Mutating a minibinder against ComGE

The target is the competence protein ComGE from Halalkalibacter, possibly just one domain of it. Its binding site combines a helical surface, carrying both greasy and charged side chains, with neighbouring strands rich in leucine.

Target sequence: MVSASILPILIVIYQERLTIQEEAKVLNRLEEETQRYMTNSPKSVFINNDISVTTEEVRQGLMRFCSKWVGVNGREYEYCLLALK

Starting binder, 94 residues: LIIIIILLKENEEEIKELLRRYLELFKKFGDEEIVELLERSMSSLFYPKEIIKKIKKIAKKKNEKSSIFIKNLAKRLEQYYKQMKIIIIIKIIL

A model of the two together, with the target as the first chain:
Amino acid sequence: MVSASILPILIVIYQERLTIQEEAKVLNRLEEETQRYMTNSPKSVFINNDISVTTEEVRQGLMRFCSKWVGVNGREYEYCLLALK
Amino acid sequence: LIIIIILLKENEEEIKELLRRYLELFKKFGDEEIVELLERSMSSLFYPKEIIKKIKKIAKKKNEKSSIFIKNLAKRLEQYYKQMKIIIIIKIIL
Repeated sequence: MVSASILPILIVIYQERLTIQEEAKVLNRLEEETQRYMTNSPKSVFINNDISVTTEEVRQGLMRFCSKWVGVNGREYEYCLLALK
Repeated sequence: LIIIIILLKENEEEIKELLRRYLELFKKFGDEEIVELLERSMSSLFYPKEIIKKIKKIAKKKNEKSSIFIKNLAKRLEQYYKQMKIIIIIKIIL
């Protein structure tokens, strides 16, 4: 009885934590992309993961790196970072 | 319950390492004002919303390249506080 009341709450908290970890991974990847751009470094760890990054040149020298996904909690997320040479 | 306790492990240390890496990048830019603020803040283990506001205010005074980099740092700190917030909620329940 008590466990039936607590379990749904724990599942929601677990899902929120996993989603926040996904957000951190996306920001890590976007930071790597911005650093590679700013330093003209082609060499980075060749990572074959599920994080999709799109790029857009906003103007000369200014790039926008974005990633869009659906979190474990079912919500849609998008993060963008800018980088200027 | 045990699963939640395991998930709480070491998340703070990973975030601290990422913030240290970001601090090194700021040192490359030579932005002493931000470096000083971050170094003083890292001793507290927490980065309250006040620190983020100060960083964004400083960004408005900088050239465009530094301002963009500072705003990226602010987004990282905001994500860090989201992680800390969920950890505190779990500790309250337990």

The binder works mainly through its fourth helix, which runs from target Leu84 and Leu82 in the strands, past Leu27 and Ile20, to Ile13. Its first helix also reaches the target. Every structure and effect described here comes from a prediction model, and none is measured. Each step mutates the running best, initially the starting binder.

1. We begin with isoleucine in place of Asn72, a fourth-helix residue that lies against target Leu81 and hydrogen-bonds to the backbone of Leu82. The binder bearing this mutation is predicted to engage the target far less tightly than the running best does. The model cannot place it reliably, and it is dropped. Isoleucine has no polar side-chain atoms, so it probably leaves a backbone group on the target strand without a partner.

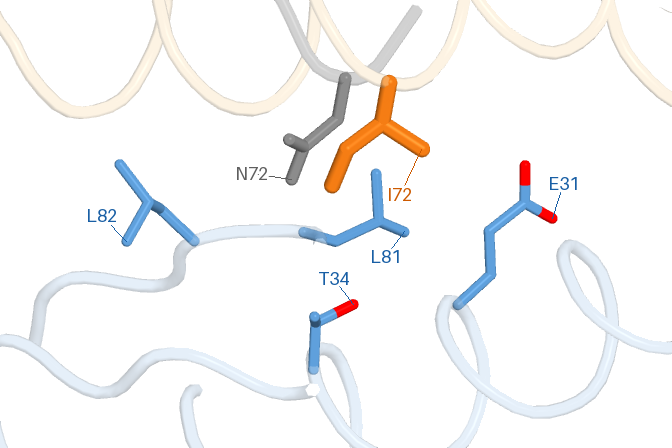
Isoleucine (orange) in place of Asn72 (gray), overlaid on the earlier pose, with target Glu31, Thr34, Leu81 and Leu82 (blue). Throughout, dashed lines are the polar contacts of just the one model drawn; only those that persist from model to model count as bonds in the text.

2. Next is phenylalanine in place of Glu64, which sits early in the fourth helix, forms a salt bridge with target Arg59 and touches Leu84. Applied to this binder, the mutation is predicted to be detrimental to binding, and we set it aside. No dependable pose emerges. A ring could suit the leucine, but it presumably cannot make up for the lost negative charge.

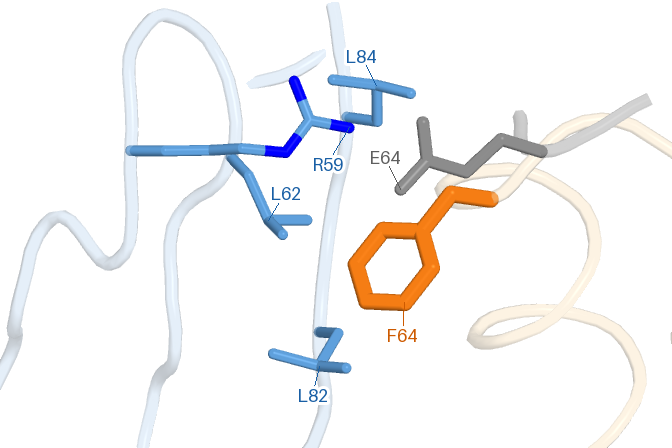
Phenylalanine in place of Glu64, overlaid on the earlier pose, with target Arg59, Leu62, Leu82 and Leu84.

3. Glutamine in place of Glu64 alters the same partner of target Arg59 and Leu84. In simulations of the complex, this variant is predicted to bind much less favorably than the running best. Its placement is uncertain, and it is discarded. Glutamine keeps nearly the shape of glutamate, which points to charge as the property that matters.

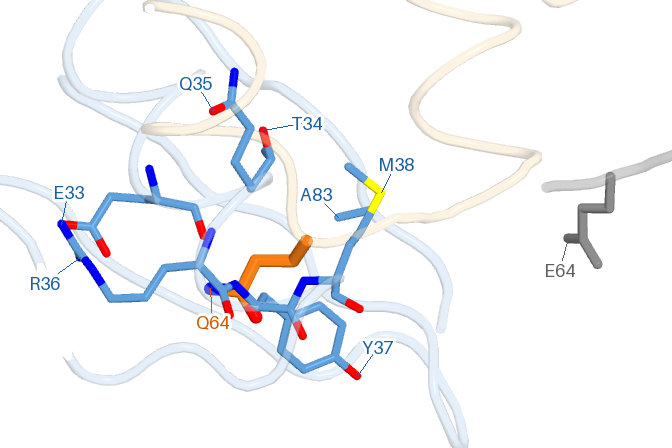
Glutamine in place of Glu64, overlaid on the earlier pose, with target Glu33 through Met38 and Ala83.

4. This step puts glutamate in place of Lys60, a third-helix residue with no persistent target contact. The resulting binder is predicted to engage the target more tightly, and becomes the running best. Glu60 makes no lasting contact either, although binder Phe29 now rests on target Met38. The charge reversal may settle this lysine-rich part of the binder, but the contacts do not establish a cause.

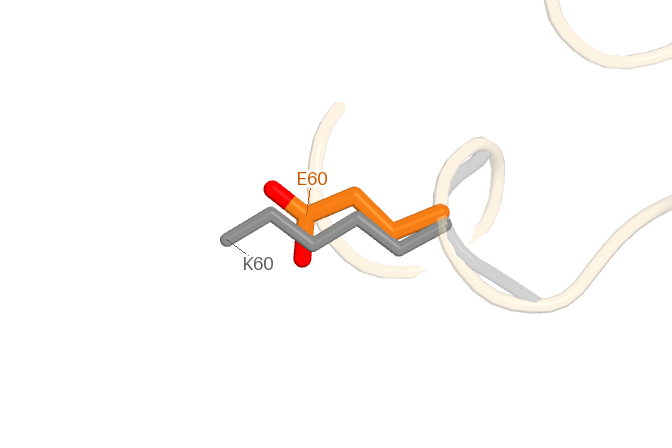
Glutamate in place of Lys60, with no target residue near enough to draw.

5. With Glu60 carried forward, we try proline in place of Glu64, again at the contact with target Arg59 and Leu84. The mutation is predicted to be strongly detrimental to binding and is not kept. The model finds no convincing arrangement. Proline removes the charge and may also distort the helix.

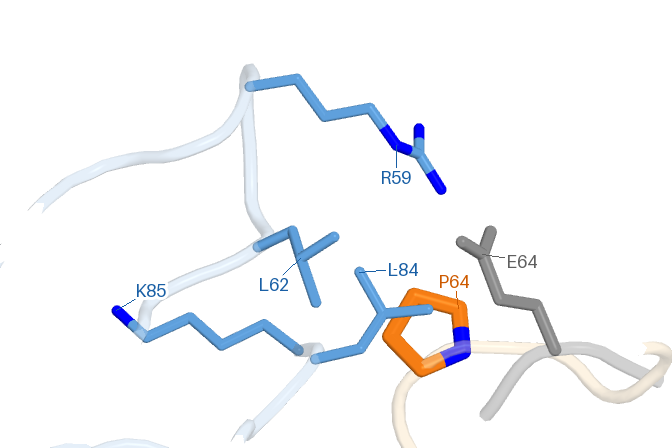
Proline in place of Glu64, overlaid on the earlier pose, with target Arg59, Leu62, Leu84 and Lys85.

6. Tyrosine in place of Glu64 offers target Arg59 and Leu84 a ring and a hydroxyl instead of the acid. This variant is computed to bind far less favorably than the running best. It has no reliable pose and is dropped. Hydrogen-bonding ability apparently cannot stand in for charge here.

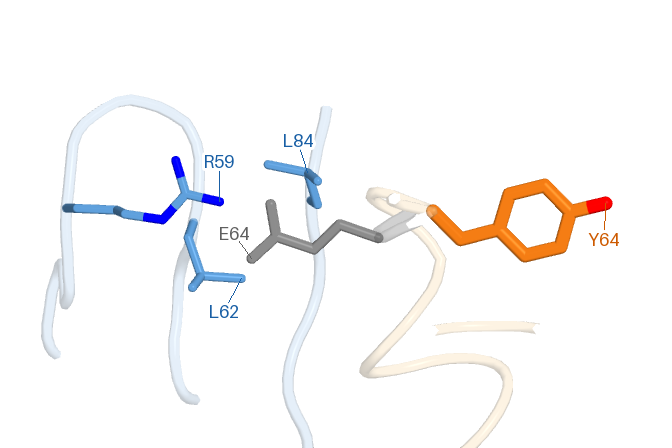
Tyrosine in place of Glu64, overlaid on the earlier pose, with target Arg59, Leu62 and Leu84.

7. Two fourth-helix mutations come together: arginine in place of Lys75 and phenylalanine in place of Gln79. The lysine hydrogen-bonds to the backbone of target Cys80, while the glutamine bonds to the backbone of target Ile20 and lies on Ala24 and Leu27. The binder bearing both is predicted to engage the target much less tightly, and neither is kept. The pose becomes uncertain. Phenylalanine cannot supply the hydrogen bond and arginine may fit poorly, but we cannot separate their effects.

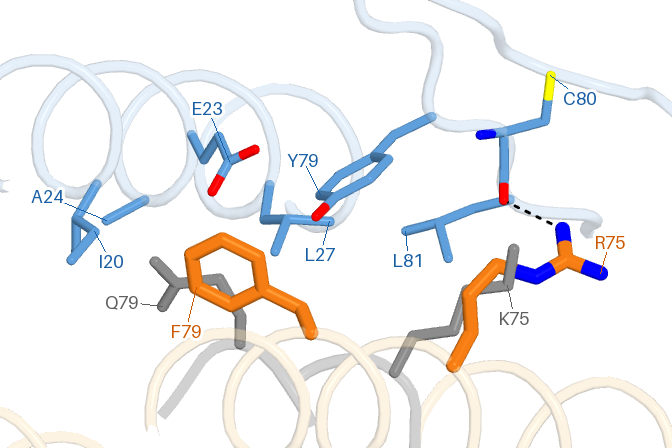
Arginine in place of Lys75 and phenylalanine in place of Gln79, with target Ile20, Ala24, Leu27, Cys80 and Leu81.

8. Now comes leucine in place of Lys49, on the third helix and without a stable target contact. The mutation is predicted to be roughly neutral for binding, so the running best stands. Leucine also stays clear of the target, which probably explains the indifference.

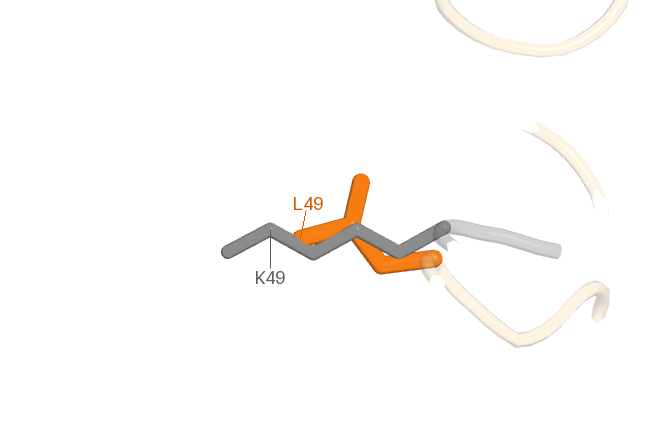
Leucine in place of Lys49, with no target residue within drawing range.

9. We pair histidine in place of Tyr22 with valine in place of Ile89. The first-helix tyrosine leans on target Glu31 and hydrogen-bonds to it, while the fourth-helix isoleucine only grazes target Ile13. In simulations, the double variant is predicted to bind far less favorably and is discarded. It cannot be placed with confidence. The shorter histidine may miss Glu31, though valine could share the blame.

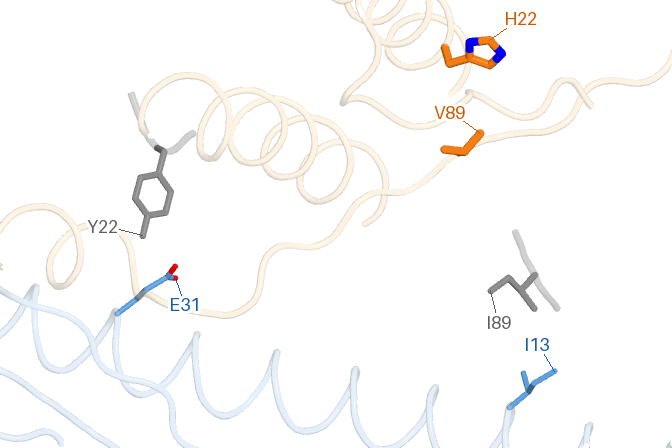
Histidine in place of Tyr22 and valine in place of Ile89, overlaid on the earlier pose, with target Glu31 and Ile13.

10. Tyrosine in place of Phe29 adds a hydroxyl to the first-helix ring resting on target Met38. This binder is predicted to engage the target much less tightly than the running best does, and is dropped. No trustworthy pose remains. The hydroxyl may be hard to bury, against either the methionine or the binder itself.

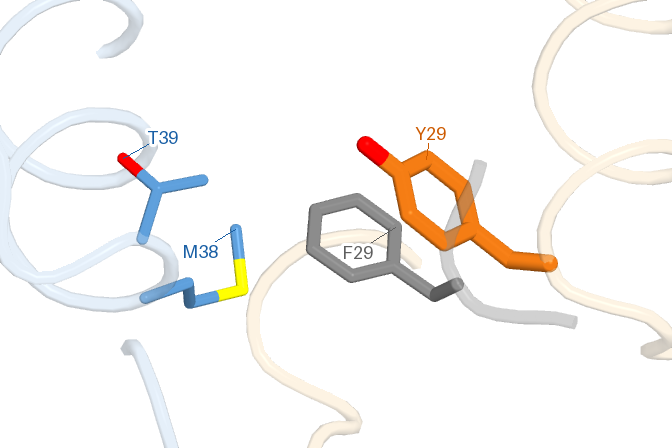
Tyrosine in place of Phe29, overlaid on the earlier pose, with target Met38 and Thr39.

11. Threonine in place of Ile68 changes the fourth-helix residue nestled against target Leu82 and Leu84. The mutation is predicted to be highly detrimental to binding and is not kept. The model settles on no clear complex. Being smaller and more polar, threonine likely covers the two leucines poorly.

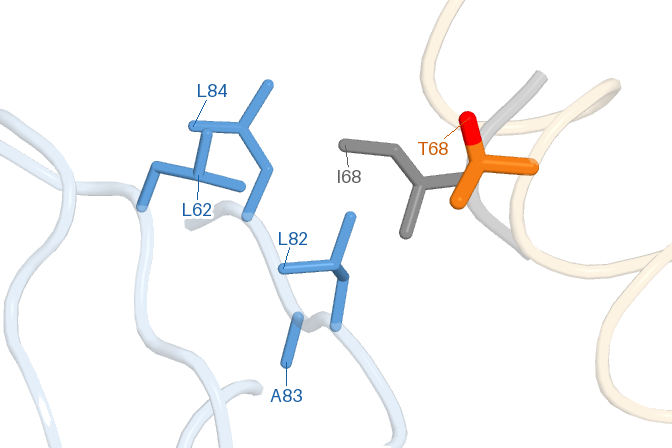
Threonine in place of Ile68, overlaid on the earlier pose, with target Leu62, Leu82, Ala83 and Leu84.

12. This step combines asparagine in place of Lys65 with leucine in place of Gln83, both on the fourth helix. The lysine lies along target Leu84 and Lys85, and the glutamine against target Ile20. From the simulations, the variant is expected to bind much less favorably, and both mutations are dropped. Its position on the target is unresolved. Asparagine is shorter and less suited to a helix than lysine, but neither mutation is tested alone.

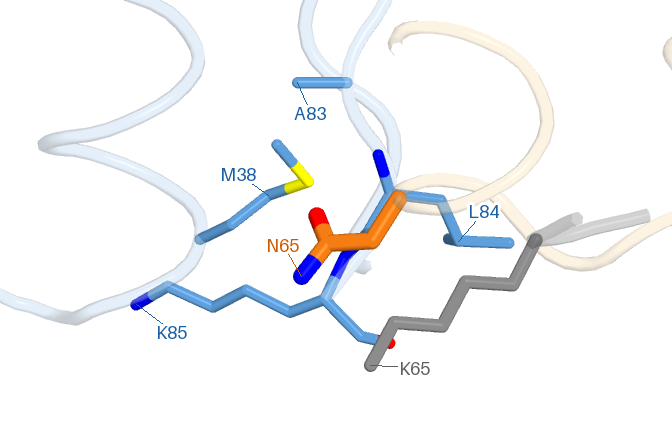
Asparagine in place of Lys65, overlaid on the earlier pose, with target Met38, Ala83, Leu84 and Lys85.

13. Aspartate in place of Glu64 shortens the side chain that meets target Arg59 and Leu84. This binder is predicted to engage the target about as tightly as the running best does, so glutamate stays. Asp64 holds no steady contact, while binder Leu25 picks up target Met38 and binder Phe69 picks up target Ala83. A negative charge in this neighbourhood therefore seems to matter more than the salt bridge itself, though the new packing may also compensate.

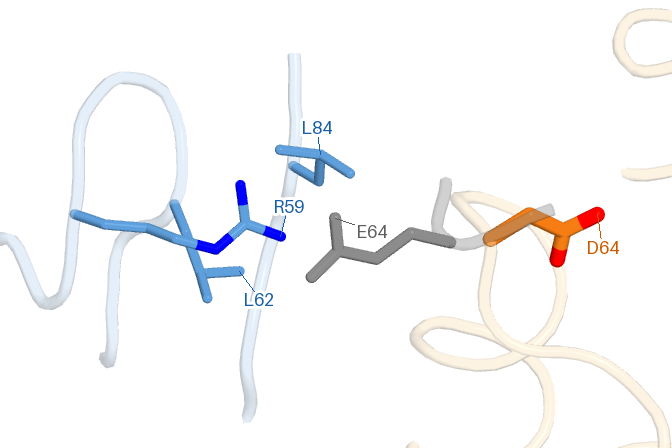
Aspartate in place of Glu64, with target Arg59, Leu62 and Leu84.

14. Next are leucine in place of Glu64 and phenylalanine in place of Lys82. The glutamate contacts target Arg59 and Leu84, while the lysine, further along the same helix, touches target Ile20 and forms a salt bridge with Glu23. Together they are predicted to be severely detrimental to binding, and are discarded. There is no credible pose. Losing the charge at binder position 64 could be enough, so we learn little about position 82.

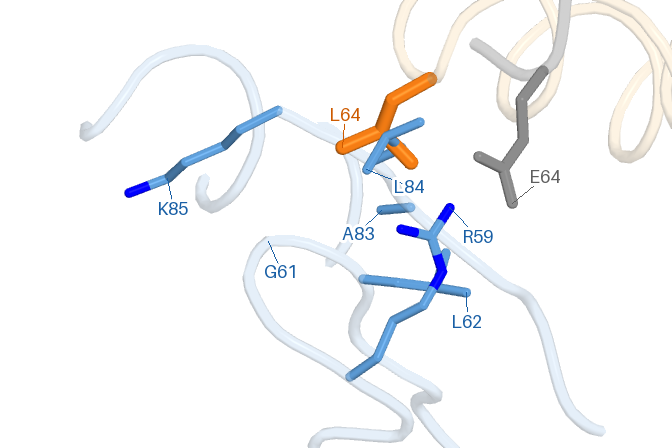
Leucine in place of Glu64, overlaid on the earlier pose, with target Arg59, Leu62, Leu84 and Lys85.

15. We put glutamine in place of Ile90, which touches target Ile13 near the end of the fourth helix. In simulations, this variant is predicted to bind more favorably, and it becomes the running best. Gln90 keeps the Ile13 contact and adds a hydrogen bond to target Arg17. Binder Lys65 also gains target Met38, and binder Ile93 regains Ile13. Glutamine probably suits this mixed surface because its stem can pack while its amide accepts a bond from arginine.

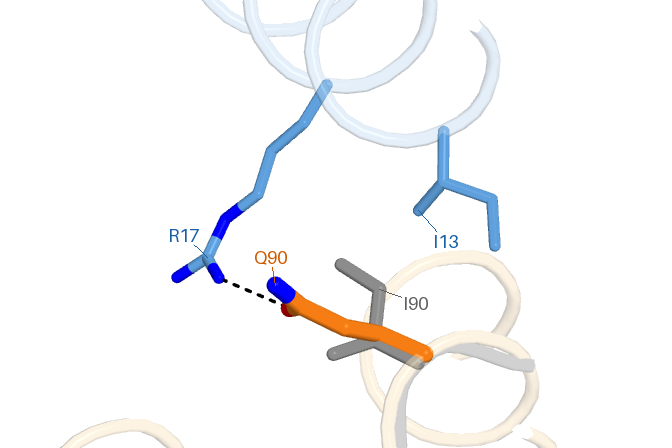
Glutamine in place of Ile90, with target Ile13 and Arg17.

16. On the binder carrying Glu60 and Gln90, we try isoleucine in place of Lys75, which bonds to the backbone of target Cys80 and touches Leu81. It is predicted to engage the target less tightly, and lysine stays. Ile75 packs against target Leu27, Tyr79 and Leu81 but cannot make the hydrogen bond. Binder Tyr22 loses its packing on target Glu31, and binder Phe29 and Lys65 leave target Met38. The extra greasy contact apparently does not repay these losses.

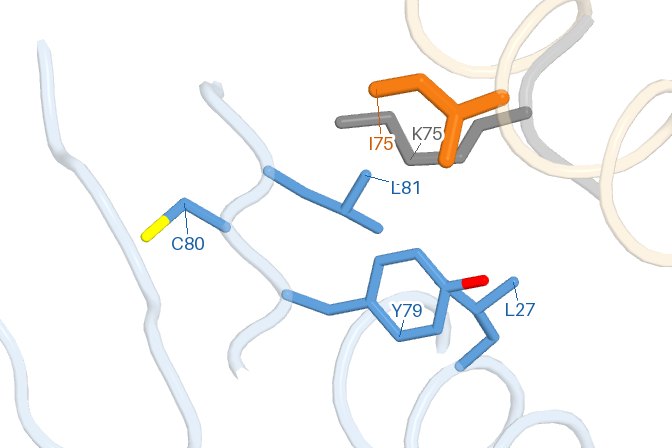
Isoleucine in place of Lys75, with target Leu27, Tyr79, Cys80 and Leu81.

17. Leucine in place of Ile93 moves the branch point of a fourth-helix side chain resting on target Ile13. The mutation is predicted to be detrimental to binding and is dropped. Leu93 still touches Ile13, while binder Lys75 gains target Leu27 and binder Lys65 loses target Met38. The helix may sit a little differently, but these contacts offer no clear explanation.

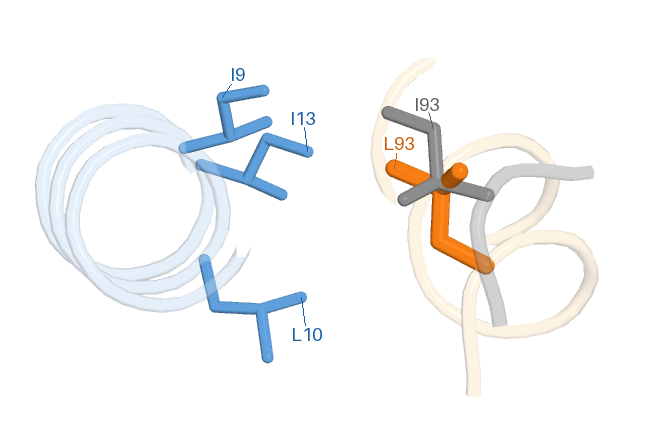
Leucine in place of Ile93, with target Ile9, Leu10 and Ile13.

18. This step joins asparagine in place of Leu25 with leucine in place of Phe69. The first-helix leucine lies against target Gln35, and the fourth-helix phenylalanine against target Met38. The double variant is computed to bind more favorably, and it becomes the running best. Asn25 hydrogen-bonds to Gln35, whereas Leu69 only brushes Met38. Binder Phe29 and Lys65 also leave Met38, and Lys65 leaves target Leu84. Pairing two amides may outweigh the lost packing, although the credit cannot be assigned to either mutation alone.

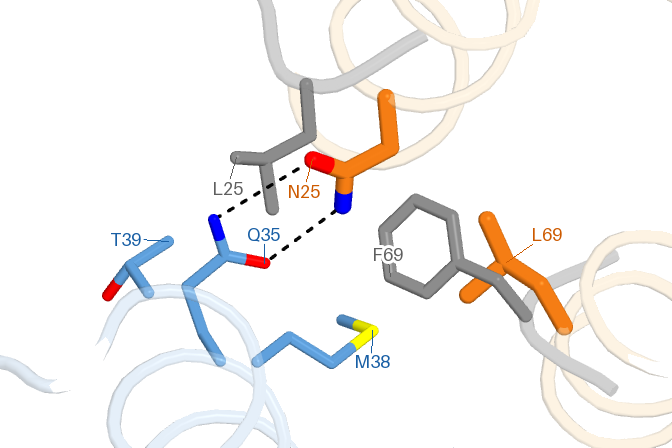
Asparagine in place of Leu25 and leucine in place of Phe69, with target Gln35, Met38 and Thr39.

19. With those mutations retained, we test isoleucine in place of Tyr22, which packs against and hydrogen-bonds to target Glu31. This binder is predicted to engage the target less tightly, so tyrosine stays. Ile22 makes no lasting contact, and the hydrogen bonds from binder Asn25 to target Gln35 and from binder Lys75 to target Cys80 disappear. Binder Leu69 gains packing on target Met38, as does Lys75 on target Leu27 and Leu81. Tyrosine's reach to Glu31 likely helps hold the neighbouring polar contacts in register.

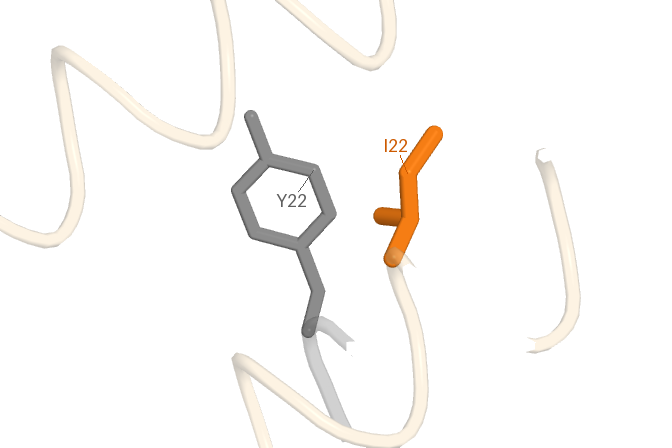
Isoleucine in place of Tyr22, with the old binder overlaid on the new pose and no target residue near enough to draw.

The overall best is the design from step 18, with glutamate in place of Lys60, asparagine in place of Leu25, leucine in place of Phe69 and glutamine in place of Ile90. It is predicted to bind far better than the starting binder, with a confidently modelled interface.

Final binder: LIIIIILLKENEEEIKELLRRYLENFKKFGDEEIVELLERSMSSLFYPKEIIKKIKKIAEKKNEKSSILIKNLAKRLEQYYKQMKIIIIQKIIL

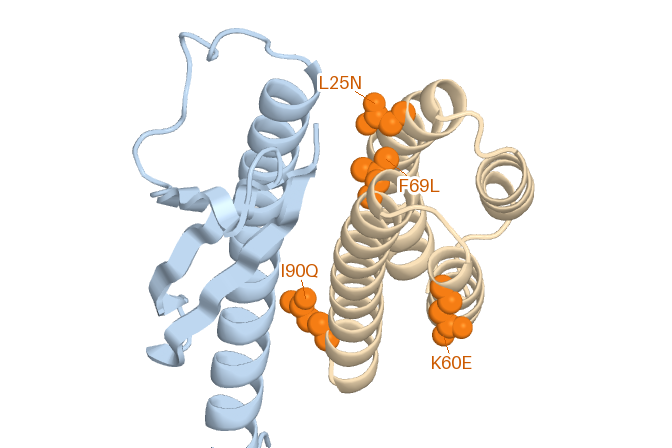
The final complex, with the target pale blue, the binder pale orange and the mutated side chains as orange spheres.

For this target, the predictions favor a long helix that combines hydrophobic packing with well-placed polar groups. At the strands, they favor an acid at binder position 64 near target Arg59, and a greasy Ile68 on target Leu82 and Leu84. Binder Asn72 and Lys75 supply hydrogen bonds to the target backbone, and isoleucine is disfavored at both.

Along the target's helical surface, the predictions favor binder Tyr22 reaching Glu31, Gln90 spanning Ile13 and Arg17, and isoleucine over leucine at position 93. Binder Asn25, facing target Gln35, is supported only together with Leu69. Glutamate is preferred at binder position 60, despite making no steady contact.

Binder Arg76 meets target Leu27, Asn28 and Glu31, while binder Gln79, Lys82, Gln83 and Ile86 surround target Ile20, but none is tested alone. Binder Lys91 sits near the like-charged target Arg17, a possible liability that is also untested.

The changes to avoid, on these predictions, are an uncharged residue at binder position 64, a small polar one at 68, a hydroxyl on Phe29, and any trade of the hydrogen bonds at 22, 72 or 75 for hydrophobic bulk.